# An antibody Fv against a GyrI-like protein

The target, a GyrI-like domain-containing protein from an unclassified Paenibacillus: MTDSIQPAADPFRRVLRPEIHIVGIEFQAPFTAVYMAKVMIPRLWSELERRRHEIVRQKQAGNSTGVTLSRSKIYRYVAGVEVSHLHEIPQGMVGLTLPACEYAVYTHQGGSDRAETDQTFLWLAEKLRQRGLEPNMTAYSLESRHSGDAQSMDIYIPLLDNAAEGVSP

The starting binder, heavy and light variable domains: VH: EVQLVESGGGLVQPGGSLRLSCAASGYTFSDYNYNWVRQAPGKGLEWVGWIDADTGDTTYAADFKRRFTFSLDTSKSTAYLQMNSLRAEDTAVYYCAKNKVIKIIGYGFIDVWGQGTLVTVSS VL: DIQLTQSPSSLSASVGDRVTITCSASQDIDFLLNWYQQKPGKAPKVLIYFAAFLQSGVPSRFSGSGSGTDFTLTISSLQPEDFATYYCQQSYSEVWTFGQGTKVEIK

Computed backbone of the complex, before any changes:
């Protein structure tokens, strides 16, 4: 590459988010059974919509936040809403507190089909690696949909803190 | 570096038993699932199943569920394949292989293979 | 079980040729198809995961595409070291399966 060629602009933006609280309905499976997520995630969202009114202290009424966490050998997905603080959790729901973190954010245009969403996560992760940025695979990934916007969703991939990783040459 | 080394293959009579070993090194053994895949001479790859090295959970392809058993010795970073009631059609190279999971979506693929160990079942 | 059918079963091609191998699944498996290369006398190794993602260290002449039931592995300019058998494999279901393989011979 010569000096006259500029790299393309990043297809994503970087956003620092404070600590986040989520209340929602959970699906967990070992990685050997993650194929069930395609069936279960739509069911979680349907149930959340029926029970949304039970969740107190919602930060933005009607907004939705999906959370993916993979720890050890467990796939975990929570269909939920962001709340201002964890309070009385409805029966059959969970509360999560996500640490303050920098994210790469990409606006996914299209429906919430699980396969398309997963492909967008994979694509964004590859773009981050091409820019020398590493996803923080021990933190939560997010997918956020705003009330009234059925055709787009923000995809959040947590980034590693460069200071925390900078101990290697 | 990640390495898998199979051992325990050899000649066995029909109806006999054999235990294969898969010794893992270069990473934390309990972090992965270990697949067994076999290949009969001149034939394609056939998935036998896997074991979760942390939980001991197993999944077998239907043809093997009754005669083959997976197990672990975590103190030795080793996965085992116990084969019983062996038949001539079980003659194959047996590979162990670990999967890599792309945690952001939860799906995986096989990323590291051992070099295989030959099992020959003949009278 | 999900059946994977590769086409062709074997082929011969010259160095520099573009080679295309297909894999058809008996049901929709989204993008969850992987490609492996096996050279004679060696263990398989992964080339492409999840239909289109190139494994680290694999030459860029290899590429993959497809979704649903129909998938393609392409070698844009065949090299002598590409003599091997190629297998597709699905990781969509609880039970994993391989295609029957495609043997590529260099003329």
């Amino acid at each position: 590459m010569t000096d006259s060629i500029q790299p393309a602009a990043d297809p994503f933006r970087r956003v620092l988010r404070p600590e986040i609280h989520i209340v929602g309905i959970e699906f967990q499976a070992p990685f050997t059974a993650v194929y069930m997520a395609k069936v279960m995630i739509p069911r979680l969202w349907s149930e959340l919509e029926r029970r949304r009114h039970e969740i107190v202290r919602q930060k933005q009424a009607g907004n939705s936040t999906g959370v993916t966490l993979s720890r050890s050998k467990i796939y975990r997905y929570v269909a939920g809403v962001e709340v201002s603080h964890l309070h009385e959790i409805p029966q059959g729901m969970v509360g999560l507190t996500l640490p303050a973190c920098e994210y790469a954010v990409y606006t996914h245009q299209g429906g919430s089909d699980r396969a398309e969403t997963d492909q967008t996560f994979l694509w964004l992760a590859e773009k981050l690696r091409q820019r020398g940025l590493e996803p923080n695979m021990t933190a939560y990934s997010l997918e956020s949909r705003h009330s009234g916007d059925a055709q787009s969703m923000d995809i959040y991939i947590p980034l590693l803190d460069n200071a925390a990783e900078g101990v290697s040459p | 570096e990640v390495q898998l080394v199979e051992s325990g293959g050899g000649l066995v009579q029909p109806g006999g038993s054999l235990r294969l070993s898969c010794a893992a090194s270069g990473y934390t053994f309990s972090d992965y699932n270990y697949n067994w895949v076999r290949q009969a001479p001149g034939k394609g790859l056939e998935w036998v199943g896997w074991i979760d090295a942390d939980t001991g959970d197993t999944t077998y392809a239907a043809d093997f569920k009754r005669r083959f058993t997976f197990s672990l010795d975590t103190s030795k970073s080793t996965a085992y394949l116990q084969m019983n009631s062996l038949r001539a059609e079980d003659t194959a190279v047996y590979y162990c292989a670990k999967n890599k999971v792309i945690k952001i979506i939860g799906y995986g693929f096989i990323d590291v293979w051992g070099q295989g160990t030959l099992v020959t079942v003949s009278s | 079980d999900i059946q994977l059918t590769q086409s062709p079963s074997s082929l011969s091609a010259s160095v520099g040729d573009r080679v295309t191998i297909t894999c058809s699944a008996s049901q929709d498996i989204d993008f969850l198809l992987n490609w492996y290369q096996q050279k004679p006398g060696k263990a398989p190794k992964v080339l492409i995961y999840f239909a289109a993602f190139l494994q680290s260290g694999v030459p860029s002449r290899f590429s993959g595409s497809g979704s649903g039931t129909d998938f393609t592995l392409t070698i844009s300019s065949l090299q002598p070291e590409d003599f091997a058998t190629y297998y597709c494999q699905q990781s969509y279901s609880e039970v994993w399966t391989f295609g029957q393989g495609t043997k590529v011979e260099i003329k």

On the target, the site spans helical residues Val34, Tyr35 and Lys38, a helical stretch from Arg114 to Glu126, strand residues including Ser70, Tyr75 and Ile157, and loop residues Phe31, Thr32, Lys73 and Met137. Binder residues are labelled heavy or light and numbered sequentially along each chain, without an antibody numbering scheme.

All structures and outcomes here are computed predictions, not measurements. Each mutant is built on the best design so far, the incumbent, and compared with it.

## CDR-H2 and CDR-L3

The first mutant is heavy A53S/light S93G. Heavy Ala53 grazes target Lys73, and light Ser93 grazes target Tyr35. The predicted effect is stronger binding, so both substitutions are kept. Heavy Ser53 has no steady contact and light Gly93 still only brushes Tyr35, but heavy Asp54 gains a salt bridge to Lys73. That may explain the gain, though neither substitution can be credited alone.

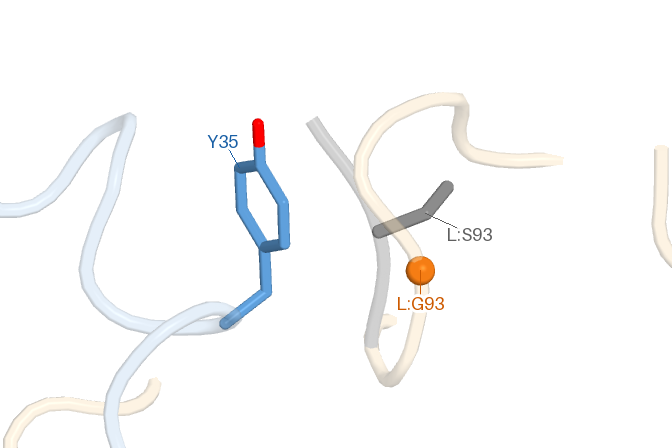
Light S93G beside target Tyr35, with the old side chain gray, the new one orange and target residues blue. Throughout, dashed lines are the polar contacts of just the one model drawn; the text goes by what most predictions agree on, which may be fewer bonds.

In heavy T55R/light E94D, the threonine has no steady contact, while the glutamate packs against target Tyr35 and hydrogen-bonds to it. This mutant is predicted to bind far less tightly than the incumbent. No reliable pose emerges. The shorter aspartate may fall short of Tyr35, or the arginine may add unwelcome positive charge near target Lys73.

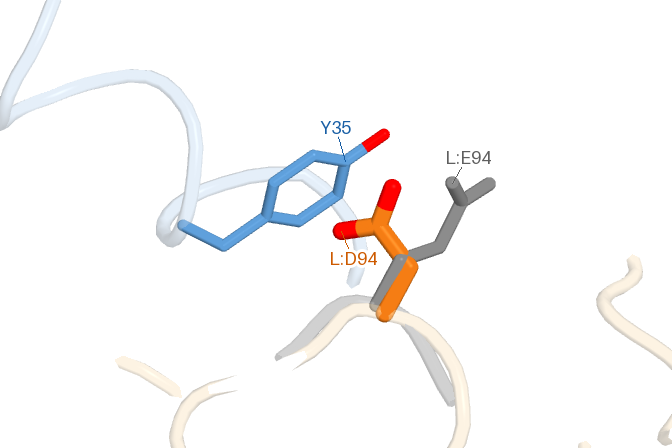
Light E94D and target Tyr35, with the mutant laid onto the earlier pose.

## CDR-H3 and its flanking loops

Heavy K103L/light F53W replaces a lysine that lies against target Ser70, hydrogen-bonding through its backbone, and a phenylalanine resting on target Leu122. The target is expected to find this a tighter partner, and it becomes the incumbent. Heavy Leu103 keeps the Ser70 contacts and adds target Phe31 and Met137, while light Trp53 extends to target Trp123 and Glu126. Heavy Ser53 also gains a hydrogen bond to target Lys73. Both new side chains plausibly help by burying more nonpolar surface.

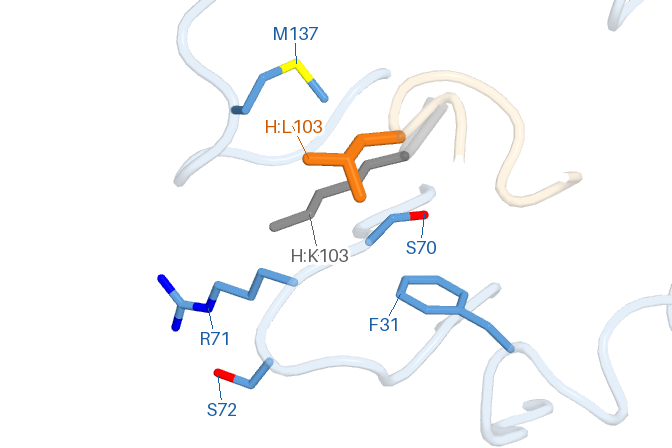
Heavy K103L among target Phe31, Ser70 and Met137.

Next comes heavy N33R/G106P. The asparagine touches target Thr32 and hydrogen-bonds to target Lys73; the glycine skims target Phe31, Val34, Ser70 and Tyr75. In the model, the pair strongly disfavors complex formation. Both new residues pack against target Phe31, the proline also against Val34 and Tyr75, but heavy Asp52 loses its hold on Thr32 and heavy Leu103 its backbone bond to Ser70. Arginine may repel Lys73, and proline may distort the loop.

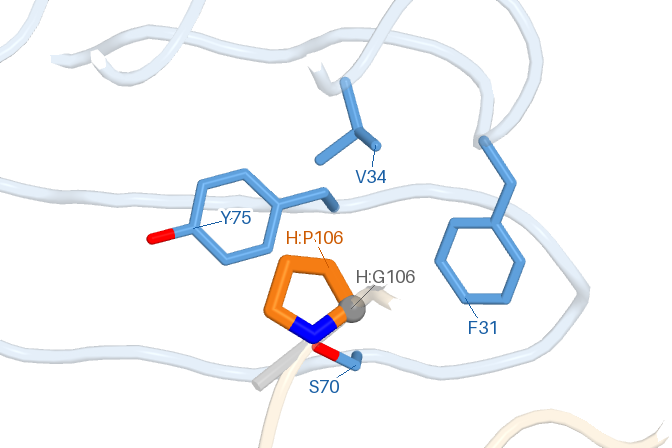
Heavy G106P near target Phe31, Val34, Ser70 and Tyr75.

## The light chain along the helices

Light F31M/F50W changes two aromatics: the first covers target Ala115, Asp118, Gln119 and Leu122, while the second just reaches Leu122. The computed verdict is strongly destabilizing for binding. The tryptophan packs against Asp118 and Leu122, but the methionine merely brushes Gln119. The pose shifts, and heavy Asn33 and Asp52 lose target Thr32. A flat ring at light 31 may seat the helix better than a flexible chain, or the tryptophan may push the partners out of register.

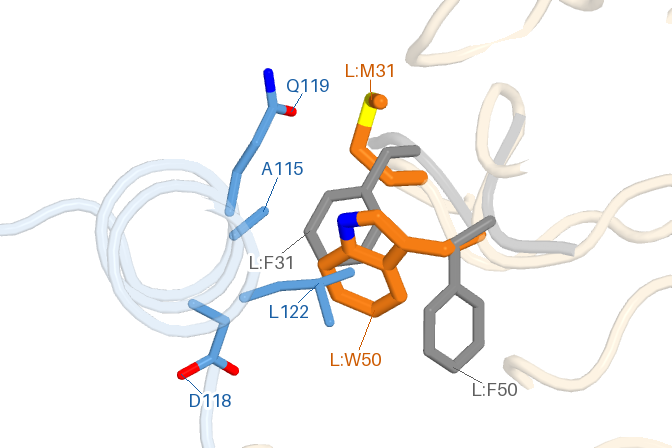
Light F31M/F50W beside target Ala115, Asp118, Gln119 and Leu122.

Light D30V/F50L replaces that same position-50 ring and an aspartate that touches target Ala115 and forms a salt bridge with target Lys38. The prediction is looser binding. Valine keeps Ala115 but cannot pair with a charge, and leucine only grazes target Gln119 and Leu122. Heavy Ile105 and Tyr107 pick up Lys38 contacts, yet the same Thr32 contacts disappear. The missing salt bridge is one possible cause.

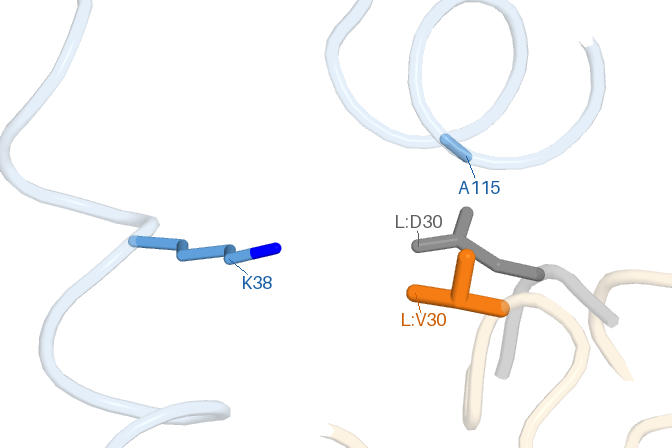
Light D30V near target Lys38 and Ala115.

## The heavy loops around target Val34 and Lys73

Heavy D54S/Y107G removes an aspartate lying against target Lys73 and a tyrosine lying against target Val34. Binding is predicted to become much weaker. The model finds no dependable pose. Losing a negative charge beside the lysine and losing a whole aromatic ring could each be costly.

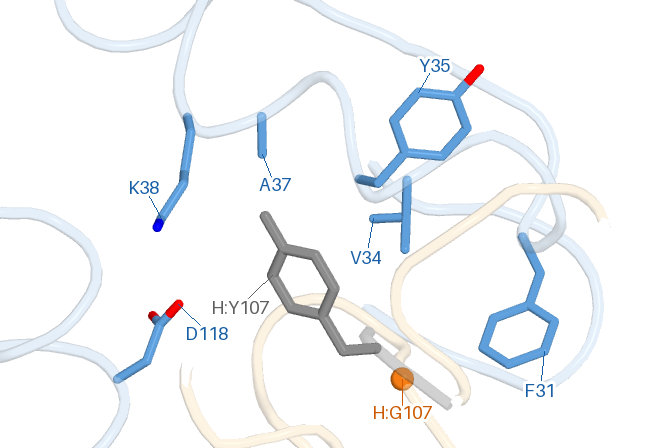
Heavy Y107G near target Val34, Tyr35, Lys38 and Asp118.

Heavy G108P alters a glycine with no steady target contact. The mutant is expected to bind far less tightly than the incumbent. The proline brushes target Val34, and several contacts appear, including a hydrogen bond from heavy Tyr107 to target Asp118. However, heavy Asn33 and Asp52 again let go of target Thr32. In this sequence, a stiffer loop seems to gain contacts at the expense of others.

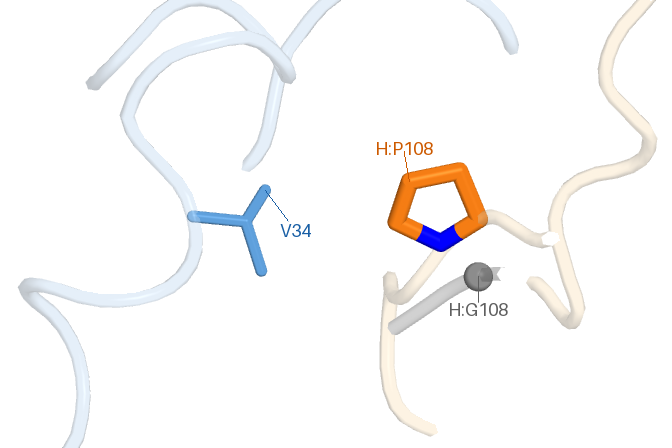
Heavy G108P beside target Val34.

In heavy S30K/D52A, the serine makes a backbone hydrogen bond to target Lys73, and the aspartate packs against and hydrogen-bonds to target Thr32. The target is predicted to find this a much looser partner. Its placement is too uncertain to assign contacts. Alanine cannot make the side-chain hydrogen bond, and both substitutions make the surface facing Lys73 more positive.

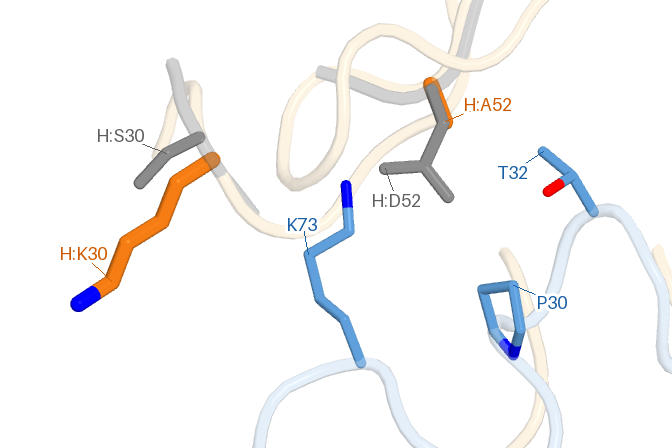
Heavy S30K/D52A near target Thr32 and Lys73, with the mutant laid onto the earlier pose.

Heavy D52L changes that Thr32-binding aspartate alone. Relative to the incumbent, it strongly disfavors the modelled complex. Leucine makes no steady contact, and new contacts between heavy Tyr107 and target Asp118 do not compensate. Since leucine is roughly aspartate's size, the position probably needs the carboxylate's polarity or charge.

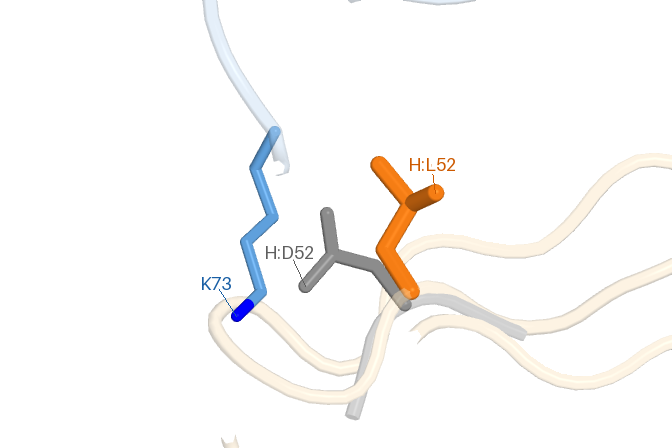
Heavy D52L near target Lys73, with the old binder laid onto the new pose.

## CDR-H1 and the tip of CDR-H3

Heavy D31W/I104M replaces an aspartate at the fringe of target Lys73 and an isoleucine nestled among target Phe121, Met137 and Ile157. The calculation rates this as strongly destabilizing for binding. Tryptophan still only grazes Lys73; methionine touches Ile157 and target Ala125 but gives up Phe121 and Met137. Branched isoleucine may fit this hydrophobic patch better, though the lost negative charge could also matter.

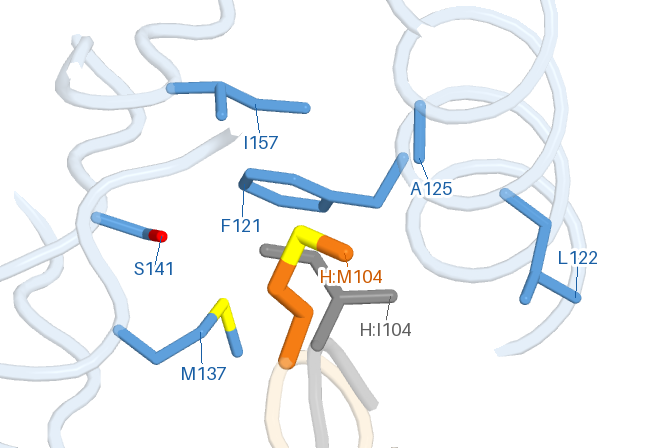
Heavy I104M among target Phe121, Ala125, Met137 and Ile157.

Heavy D31W/Y32Q pairs the same aspartate substitution with replacement of a tyrosine whose backbone hydrogen-bonds to target Lys73. The forecast is far looser binding. No trustworthy pose results. Glutamine could make the same backbone bond, so the ring may be supporting the loop. Alternatively, heavy D31W may be to blame in both mutants.

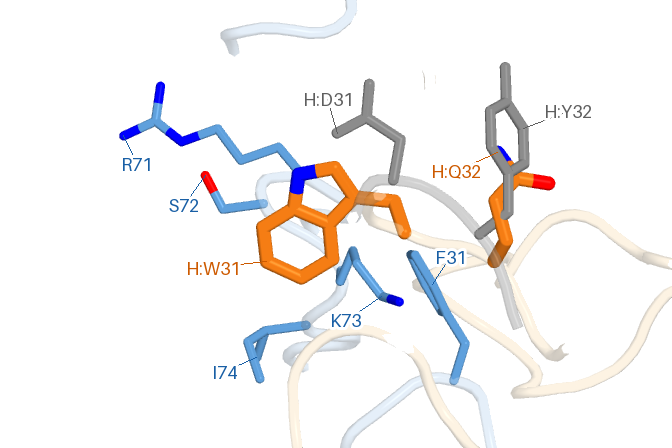
Heavy D31W/Y32Q near target Phe31 and Lys73, with the mutant laid onto the earlier pose.

Heavy N33D changes the asparagine that touches target Thr32 and hydrogen-bonds to target Lys73. The predicted effect is stronger binding, making this the incumbent. Aspartate keeps the Thr32 contact and forms a salt bridge with Lys73. Because the shape hardly changes, the added charge is the likely reason.

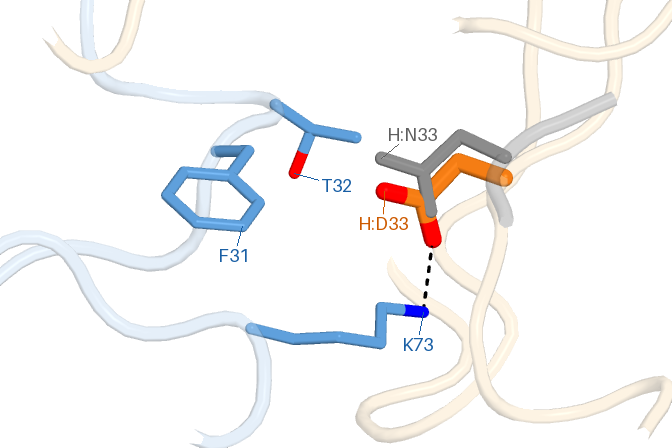
Heavy N33D beside target Phe31, Thr32 and Lys73.

## Along CDR-H3

Heavy N99D alters an asparagine with no steady target contact. This mutant is expected to bind about as well as the incumbent, and is not kept. The aspartate makes no steady contact either, so its charge apparently finds no partner on the target.

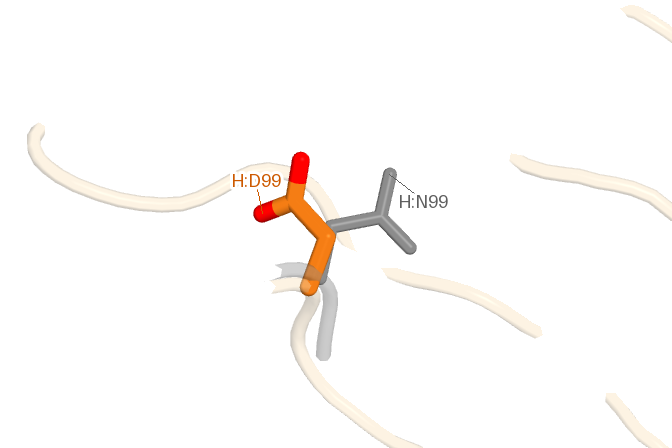
Heavy N99D, with no target residue close enough to draw.

Heavy N99D/G108P combines two earlier substitutions, both at residues without steady target contacts. The target is predicted to find it a tighter partner, and both are carried forward. Heavy Asp99 still makes no steady contact, while the proline brushes target Phe31 and Val34. Heavy Tyr107 gains its hydrogen bond to target Asp118, this time without the loss at target Thr32. The proline's effect evidently depends on context: heavy Asp33, Asp99 or both may let the stiffer loop fit.

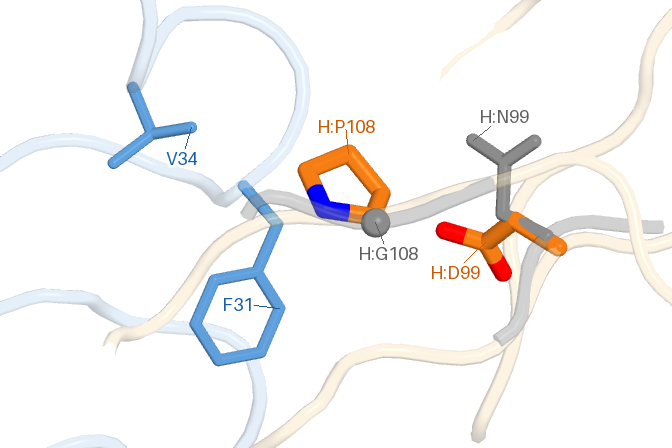
Heavy N99D/G108P with target Phe31 and Val34.

Heavy G106N replaces the glycine skimming target Phe31, Val34, Ser70 and Tyr75. It strongly disfavors complex formation in the model. Asparagine packs against Phe31 and Tyr75, and light Asp30 regains a salt bridge to target Lys38, but heavy Asp33 and Asp52 lose target Thr32. As with the earlier proline here, the site may lack room for a side chain or need glycine's backbone freedom.

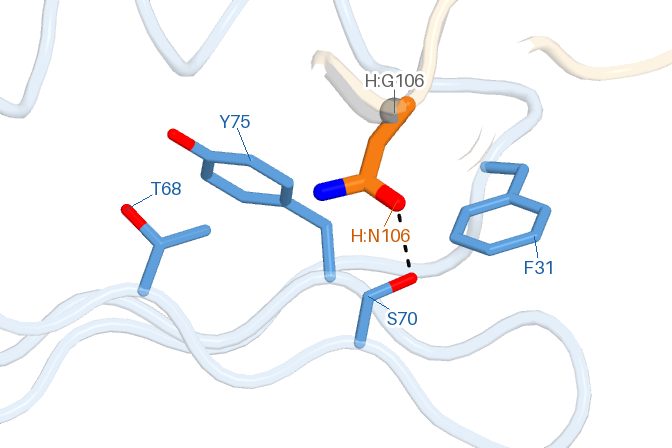
Heavy G106N near target Phe31, Ser70 and Tyr75.

## What this target wants

The best design carries heavy N33D/A53S/N99D/K103L/G108P and light F53W/S93G. It has a confidently modelled interface and is predicted to bind far better than the start.

Its sequence: VH: EVQLVESGGGLVQPGGSLRLSCAASGYTFSDYDYNWVRQAPGKGLEWVGWIDSDTGDTTYAADFKRRFTFSLDTSKSTAYLQMNSLRAEDTAVYYCAKDKVILIIGYPFIDVWGQGTLVTVSS VL: DIQLTQSPSSLSASVGDRVTITCSASQDIDFLLNWYQQKPGKAPKVLIYFAAWLQSGVPSRFSGSGSGTDFTLTISSLQPEDFATYYCQQSYGEVWTFGQGTKVEIK

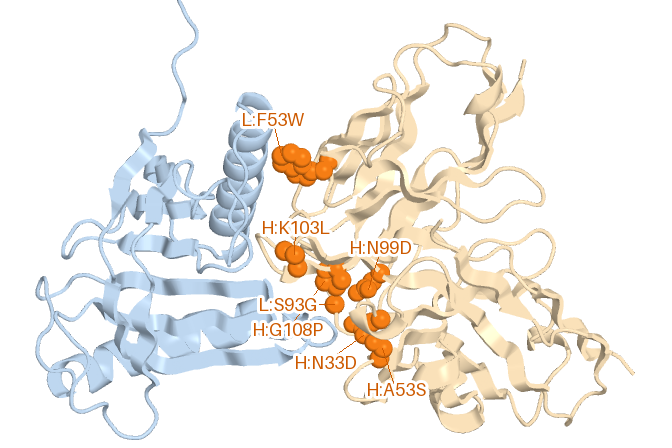
The final complex, target pale blue and binder pale orange, with side chains that differ from the start as orange spheres.

The predictions favor an acidic, polar surface around target Lys73 and Thr32. Heavy Asp33 and Asp52 have the clearest support from single substitutions, and heavy Tyr32, Ser53 and Asp54 complete the cluster.

They also favor hydrophobic side chains at the CDR-H3 tip: heavy Leu103 against target Phe31, Ile104 in the patch around target Phe121 and Ile157, and Ile105 on target Leu122. Aromatics at heavy 107, light 31 and light 53 cover the helices, while light Glu94 reaches target Tyr35. These preferences are less certain, since the positions were changed only in pairs or not at all.

The predictions argue against replacing heavy Gly106, removing acids or adding positive charge near target Lys73, and using heavy Pro108 without the accompanying aspartates at heavy 33 and 99. Above all, they disfavor new contacts that come at the cost of the hold on target Thr32.